# Mutations in an antibody Fv modelled against a Priestia koreensis N-acetyltransferase domain

A helical tryptophan marked the binding site on the target, an N-acetyltransferase domain-containing protein from Priestia koreensis. Around it lay a β-strand, a leucine near the N-terminus and several charged side chains. All structures and effects on binding were computational predictions, and none was measured.

Target sequence: MQSIHSSLDYFITTDQELFDQSFICDYLHNTSYWAKGRPYDVIQKSIHNSLSFGLFKGSPSNKKQVGFARLVTDQATFAYLADVFVVEVERGQGLGKWMVETVLTHPEISDIKRVMLVTNDAHDLYAQFGFTSLATPEKVMELKRQRP

Starting Fv: VH: QVQLVQSGGEVKKPGASVKVSCKASGYNIRQYAISWVRQAPGQGLEWMGWIKPLTGETNYEQKFQGRVTMTTDTSTGTAYMELRSLTSDDTAVYYCAREARNYIIVTPNNPLDVWGQGTTVTVSS VL: DIQLTQSPDSLAVSLGERATINCKSSQSLYRKSVEKYALAWYQQKPGQPPKLLIYWASTRASGVPDRFSGSGSGTDFTLTISSLQAEDVAVYYCQQYYDYPYTFGGGTKVDIK

Computed backbone of the complex, before any changes:
């Protein structure tokens, strides 16, 4: 097989002008287990107000978006990693790991003392980056609201 | 000021090991992969592998598999390369070099933008 | 492995004249995600580490004088020094970072004639 690996024809960017907004919205709304049914306008607002990363196959001039990640962050003290995905047909090539690595090595992020996330099934992936279970989970509180 | 400063030269006997250090300053070592490249007398440059300090992940050139270990200490900003079972063919200058990054558009493979000063390792009986 | 062949092995050029160094790859170095060729040029002066001059075949690194330029496509690449200066006496290496292992050309020694 040609030595052009699928990962060799990929790039990651924080330039939101390059994002395929409808692709991200469609995936989160329809396909994700954690954001299923999330309204498109809510998704778009979350992208805009986050440090967001798009994963693309091809080049900036001829691209196809195949993944996404975002950090809810002040870029100084705290970040929450959310909405991480790679489309199913592109999995198995290390793209998810590369995207997480890219997120955590970003100049505005790499020195933040606390980065948090929630995952059902990717604990081994995030453990490679030093994520652990909460040492004192009783100190973490949440307010859950129902839509009025 | 971004720079990589390496440990001093060493003379070793065949069968011994050498561990070369590479201290990064002026940037966060977690942000960049570090490659090791060697240059034997009268020969070209030879890429040995890289390490990603954030995770400890490594990628070794096949020639060095089993003989090389690359590590980092992110608390001190220092990368290490250990080469075991030395022979006279391992006499060379060993360089650490940082893989460049464009933080707006990130790509998987990049050139080597910052180099250490080199560490001469001489293997002789 | 991707082989890089540099020519000539050595080159003597009068001050102020043009120096041209060629690098040929055993395969295309085109990186689709960048729309450029994954080829770098390094300068190595005696007793010093290599210094990055050119990357993506034609992009000049920060602080590198305008007299250095890179060109080429596919498998054939050229480093040009438009007006050779005394401080340009060095060995020049091309390097591909298209695929592992990263490989270098054999080097071209440039001297003042």
């Amino acid at each position: 097989m040609q030595s052009i690996h699928s990962s060799l024809d990929y790039f990651i960017t924080t330039d939101q002008e390059l994002f395929d907004q409808s692709f991200i919205c469609d995936y989160l709304h329809n396909t994700s287990y954690w954001a299923k049914g999330r309204p498109y306008d809510v998704i778009q607002k979350s992208i805009h107000n986050s440090l967001s990363f798009g994963l693309f196959k091809g080049s900036p001039s001829n691209k196809k978006q195949v993944g996404f990640a975002r950090l809810v962050t002040d870029q100084a003290t705290f970040a929450y990693l959310a909405d991480v995905f790679v489309v199913e047909v592109e999995r198995g090539q290390g793209l998810g790991k590369w995207m997480v690595e890219t997120v955590l090595t970003h100049p505005e992020i790499s020195d933040i003392k606390r980065v948090m996330l929630v995952t059902n099934d990717a604990h081994d992936l995030y453990a490679q980056f030093g994520f652990t279970s909460l040492a004192t989970p009783e100190k973490v509180m949440e307010l859950k609201r129902q839509r009025p | 000021q971004v720079q990589l400063v390496q440990s001093g030269g060493e003379v070793k006997k065949p069968g011994a090991s050498v561990k070369v250090s590479c201290k990064a300053s002026g940037y966060n070592i977690r942000q960049y992969a570090i490659s090791w490249v060697r240059q034997a007398p009268g020969q070209g440059l030879e890429w040995m592998g890289w390490i990603k300090p954030l995770t400890g992940e490594t990628n070794y050139e096949q020639k060095f598999q089993g003989r090389v270990t690359m590590t980092t200490d992110t608390s001190t900003g220092t990368a290490y390369m250990e080469l075991r079972s030395l022979t006279s063919d391992d006499t060379a200058v060993y360089y650490c070099a940082r893989e460049a990054r464009n933080y707006i558009i990130v790509t998987p493979n990049n050139p080597l933008d910052v180099w250490g000063q080199g560490t001469t390792v001489t293997v002789s009986s | 492995d991707i082989q890089l062949t540099q020519s000539p092995d050595s080159l003597a050029v009068s001050l102020g004249e043009r120096a041209t160094i060629n690098c040929k790859s055993s395969q295309s170095l085109y990186r689709k995600s960048v729309e450029k060729y994954a080829l770098a040029w390094y300068q190595q002066k005696p007793g010093q580490p290599p210094k990055l001059l050119i990357y993506w075949a034609s992009t000049r690194a920060s602080g590198v004088p305008d007299r250095f330029s890179g060109s080429g496509s596919g498998t054939d690449f050229t480093l040009t020094i438009s007006s050779l200066q005394a401080e340009d006496v060095a060995v020049y290496y091309c390097q591909q970072y298209y695929d592992y292992p990263y490989t270098f050309g054999g080097g071209t020694k440039v001297d003042i004639k």

Antibody residues carry HC (heavy chain) or LC (light chain) and are numbered sequentially along each chain. Unprefixed residues belong to the target. Each design was built on the incumbent, the best design up to that point.

## LC R31L+K32D

For LC R31L+K32D, the predicted binding verdict was unfavorable. In CDR-L1, LC Arg31 had packed against Leu8 and hydrogen-bonded to its backbone, whereas leucine hardly reached it. LC Lys32 had rested against Asp9, and its replacement put two carboxylates close together, a plausible source of repulsion.

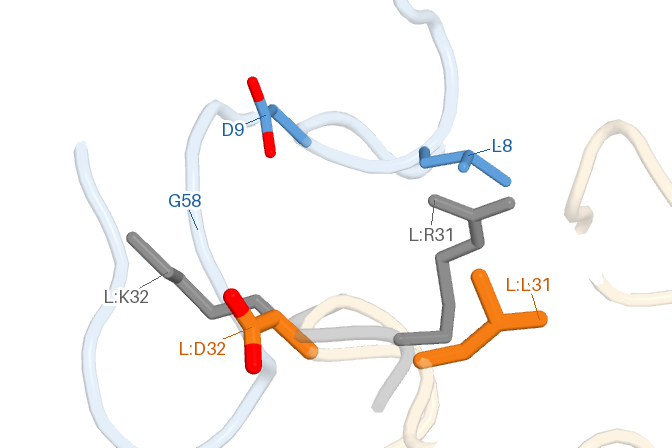
LC R31L+K32D near Leu8 and Asp9, with old side chains in gray, new ones in orange and target residues in blue. Only one of the repeated predictions is pictured each time, with dashes for its possible hydrogen bonds; only those that persist from model to model count as bonds in the text.

## HC L54H+T55V+Y103N

The HC L54H+T55V+Y103N variant was predicted to perform far worse than the incumbent. HC Leu54 and HC Thr55 of CDR-H2 had both contacted Phe129, the leucine also meeting Glu101, while HC Tyr103 of CDR-H3 had lain against Pro107. The variant could not be placed reliably, so its contacts offered no explanation.

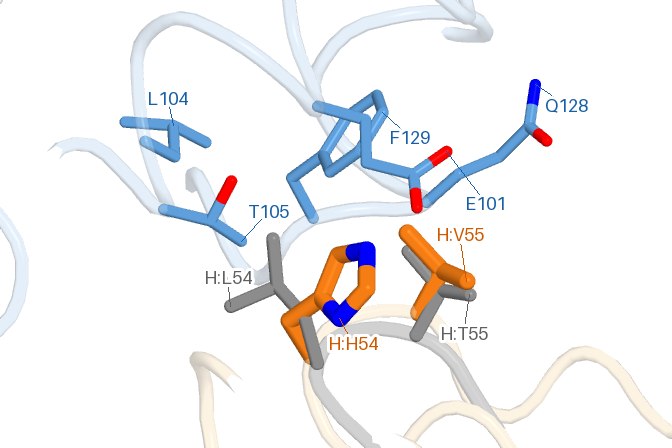
HC L54H+T55V with Glu101, Leu104, Thr105 and Phe129.

## HC Y103K+I104V

HC Y103K+I104V was predicted to enhance binding. HC Lys103 kept the Pro107 contact, added His106 and formed a salt bridge with Glu108. HC Val104 retained the isoleucine's backbone hydrogen bond to Thr13 and gained a main-chain bond with Thr14. Either charge pairing or closer backbone pairing could have helped, and both mutations were carried forward.

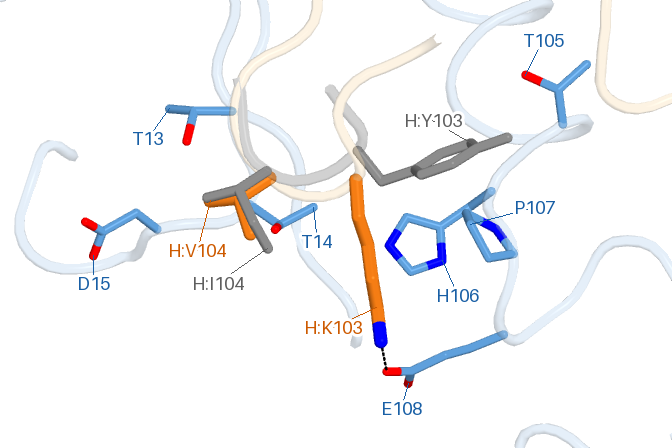
HC Y103K+I104V with Thr13, Thr14, Pro107 and Glu108.

## HC R30I+K103F+P108R

HC R30I+K103F+P108R probably bound more tightly than the incumbent, according to the model. In CDR-H1, HC Arg30 had by now lost its initial salt bridge to Asp111 and only grazed Thr105; isoleucine packed against Ser110. HC Phe103 kept Pro107 but gave up His106 and Glu108. HC Arg108 preserved the proline's contact with Trp98 and also reached Ser7.

HC Leu54 and HC Val106 gained packing, while HC Gln31 and HC Arg101 lost some contacts. The new packing may have outweighed these losses and that of the Glu108 salt bridge. This design became the incumbent.

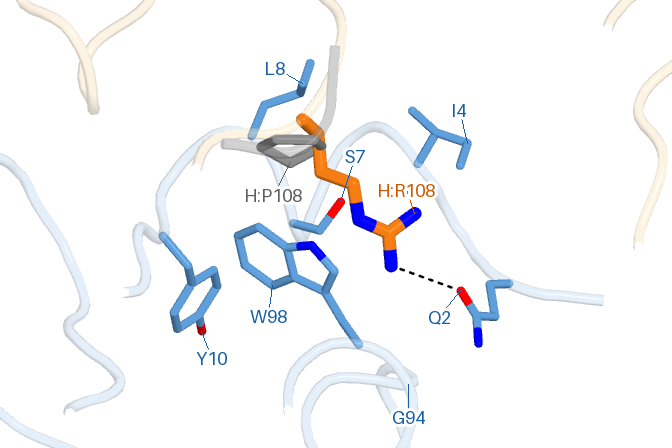
HC P108R with Ser7, Leu8 and Trp98.

## HC E57K + LC S33L+Y98N

The model estimated that HC E57K + LC S33L+Y98N greatly diminished binding. Charge reversal at HC position 57 removed a salt bridge with Lys97 and left no stable contact. LC Ser33 had hydrogen-bonded to the Leu8 backbone and packed against Asp9 and Tyr10; leucine lacked that bond and lay against Tyr10, Phe11 and Gly58. LC Asn98, like the tyrosine, only brushed Leu8. The lost polar interactions were plausible causes.

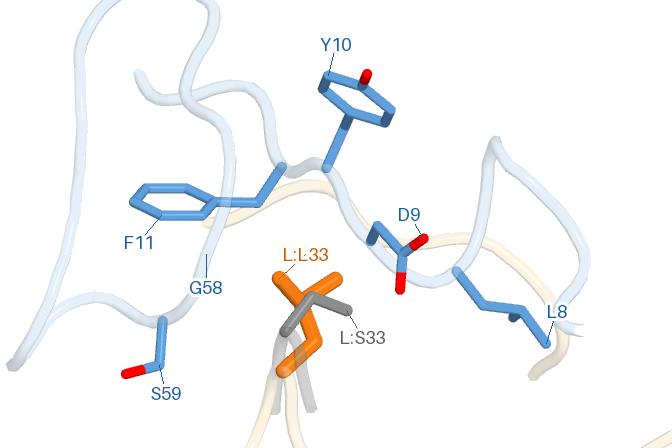
LC S33L with Leu8, Tyr10, Phe11 and Gly58.

## HC T55I+F103L + LC S33T

The HC T55I+F103L + LC S33T variant showed essentially unchanged predicted binding and was not retained. HC Ile55 still met Phe129, and HC Leu103 still met Pro107. LC Thr33 kept the serine's packing on Asp9 and Tyr10 without its bond to Leu8. That bond therefore appeared dispensable, unless other changes compensated.

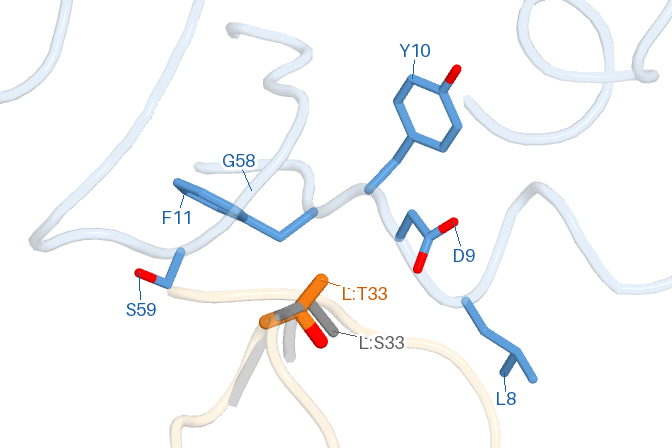
LC S33T with Leu8, Asp9 and Tyr10.

## HC I30Q+R101N+R108F

For HC I30Q+R101N+R108F, the computed verdict was unfavorable. HC Gln30 lost the Ser110 packing, and the shorter HC Asn101 lost the arginine's hydrogen bond to Thr105. HC Phe108 kept Ser7 and Trp98 and added Leu8, but HC Leu54 withdrew from Leu104 and Thr105. The added aromatic contact apparently did not offset the losses.

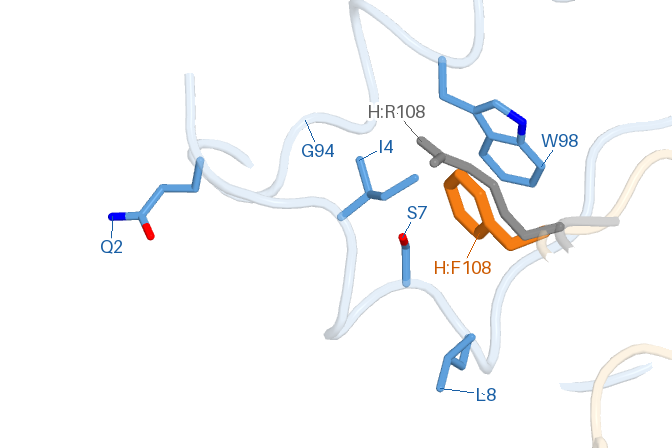
HC R108F with Ser7, Leu8 and Trp98.

## HC I30L+R108P

Against the target, HC I30L+R108P was predicted to fare far worse than the incumbent. HC Leu30 left Ser110 and only skimmed Thr105, while the restored HC Pro108 contacted Trp98 but not Ser7. HC Leu54 again lost Leu104 and Thr105. This supported the pairing of HC Ile30 and HC Arg108 without separating their contributions.

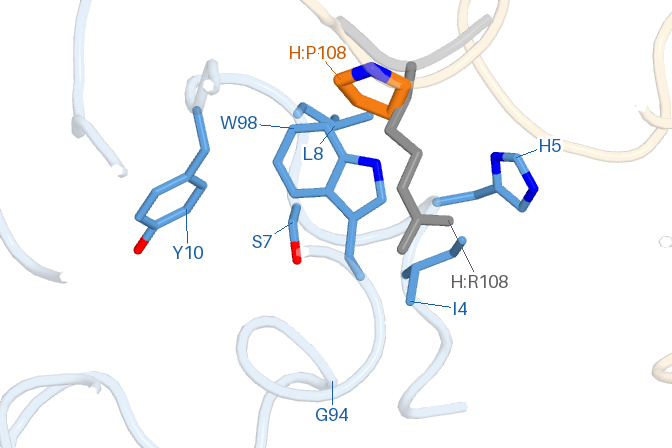
HC R108P with Ser7 and Trp98.

## HC F103I

HC F103I alone was predicted to have no appreciable effect. Isoleucine maintained the Pro107 contact and added His106, suggesting that covering the proline required no aromatic ring. The incumbent kept HC Phe103.

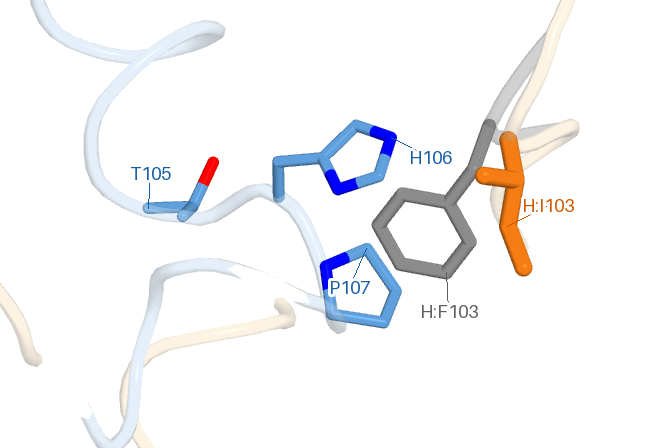
HC F103I with His106 and Pro107.

## HC K52Q+R101Y

HC K52Q+R101Y probably bound more loosely than the incumbent in the model. HC Gln52 still packed against Glu101, but a neutral hydrogen bond replaced the lysine's salt bridge. HC Tyr101 lost the arginine's bond to Thr105 and scarcely touched it. Either loss could have accounted for the decline.

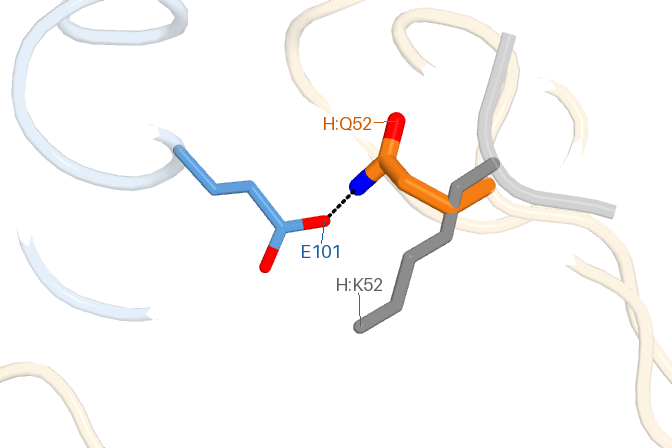
HC K52Q with Glu101.

## HC V104S + LC E35Y

The model estimated that HC V104S + LC E35Y sharply diminished binding. HC Ser104 lost the backbone bonds to Thr13 and Thr14, leaving a marginal contact with Gln2. Serine favors extended conformations less than valine does, which may have loosened the pairing. LC Glu35 had hydrogen-bonded to Ser59 and Ser61, whereas tyrosine found no lasting partner.

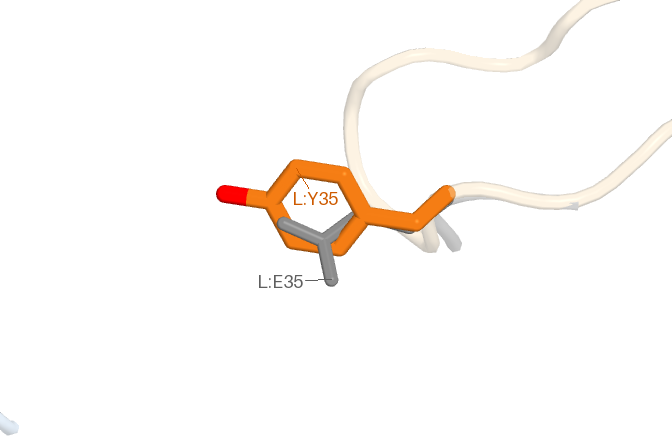
LC E35Y with the old binder overlaid on the new pose, where no target residue is near enough to be drawn.

## HC V106K

The HC V106K variant showed greatly reduced predicted binding. Lysine kept the main-chain bond with Ile12 and the Thr102 contact, but traded the valine's packing on Ile12 for Trp98. As the only mutation, it isolated this position. A long, charged side chain was probably costly in such largely nonpolar surroundings.

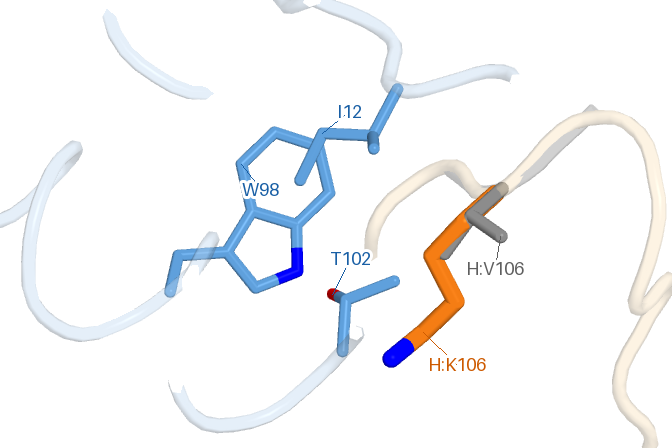
HC V106K with Ile12, Trp98 and Thr102.

## HC T107V

For HC T107V, the predicted verdict was favorable. Threonine and valine both made only glancing contact with Tyr10, Phe11 and Trp98, so the contacts did not explain the gain. Replacing a hydroxyl with a methyl may have suited these aromatic neighbors. The mutation was carried forward.

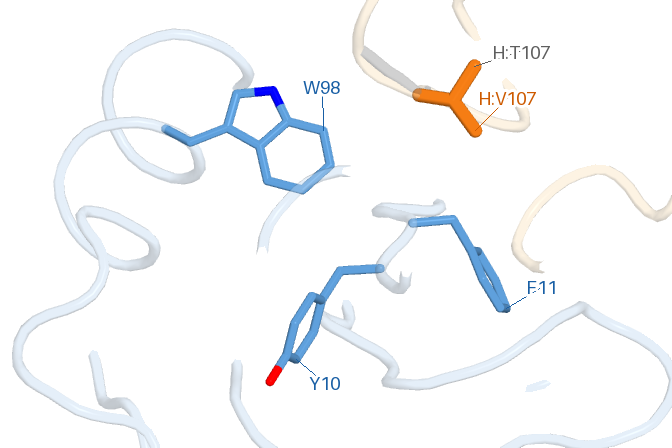
HC T107V with Tyr10, Phe11 and Trp98.

## HC I30L+F103Y+V104E

The HC I30L+F103Y+V104E variant was predicted to perform worse than the incumbent. HC Tyr103 kept Pro107, but HC Leu30 again left Ser110, and HC Glu104 retained the Thr13 bond without the one to Thr14. HC Leu54 also lost Leu104 and Thr105. Poorer packing and shorter backbone pairing were both plausible causes.

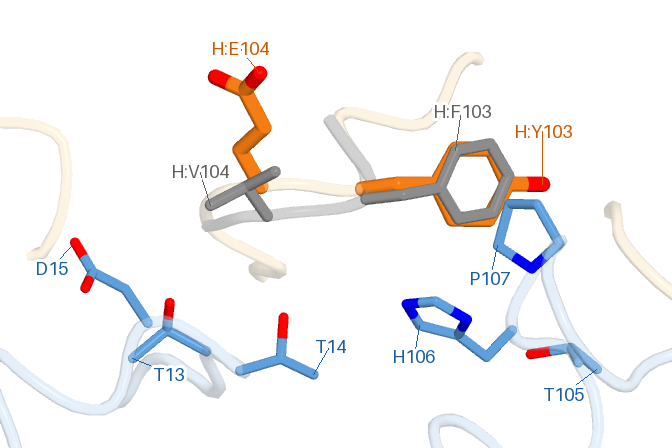
HC F103Y+V104E with Thr13, Thr14 and Pro107.

## Final design

The best design carried HC R30I+Y103F+I104V+T107V+P108R and the original LC. Its interface was modelled with confidence, and its predicted binding was far better than that of the starting Fv.

Final Fv: VH: QVQLVQSGGEVKKPGASVKVSCKASGYNIIQYAISWVRQAPGQGLEWMGWIKPLTGETNYEQKFQGRVTMTTDTSTGTAYMELRSLTSDDTAVYYCAREARNFVIVVRNNPLDVWGQGTTVTVSS VL: DIQLTQSPDSLAVSLGERATINCKSSQSLYRKSVEKYALAWYQQKPGQPPKLLIYWASTRASGVPDRFSGSGSGTDFTLTISSLQAEDVAVYYCQQYYDYPYTFGGGTKVDIK

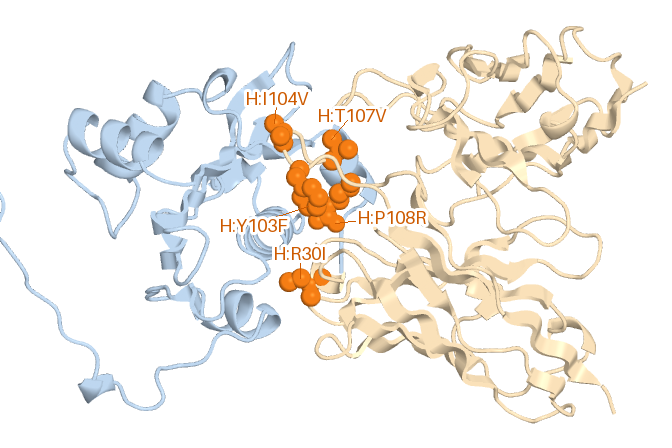
The final complex, with the target in pale blue, the Fv in pale orange and side chains differing from the start as orange spheres.

## What the predictions favored

The predictions favored a CDR-H3 whose backbone paired with Ile12, Thr13 and Thr14, with β-branched, nonpolar side chains at HC positions 104 to 107. Single mutations gave the clearest evidence: valine was preferred over lysine at HC 106 and over threonine at HC 107, while phenylalanine and isoleucine served equally at HC 103 against Pro107.

Combined mutations gave less certain support to HC Ile30 against Ser110, HC Arg108 across Ser7 and Trp98, and HC Leu54 against Leu104, Thr105 and Phe129. They also favored retaining complementary polar pairs: HC Lys52 with Glu101, HC Glu57 with Lys97, HC Arg101 with Thr105, and LC Glu35 with Ser59 and Ser61.

The main thing to avoid was lysine at HC 106. Designs that placed an acid beside Asp9 or a base opposite Lys97, put serine or glutamate at HC 104, or replaced HC Ile30 with leucine or glutamine were also predicted to bind less well, although none of these changes was tested alone.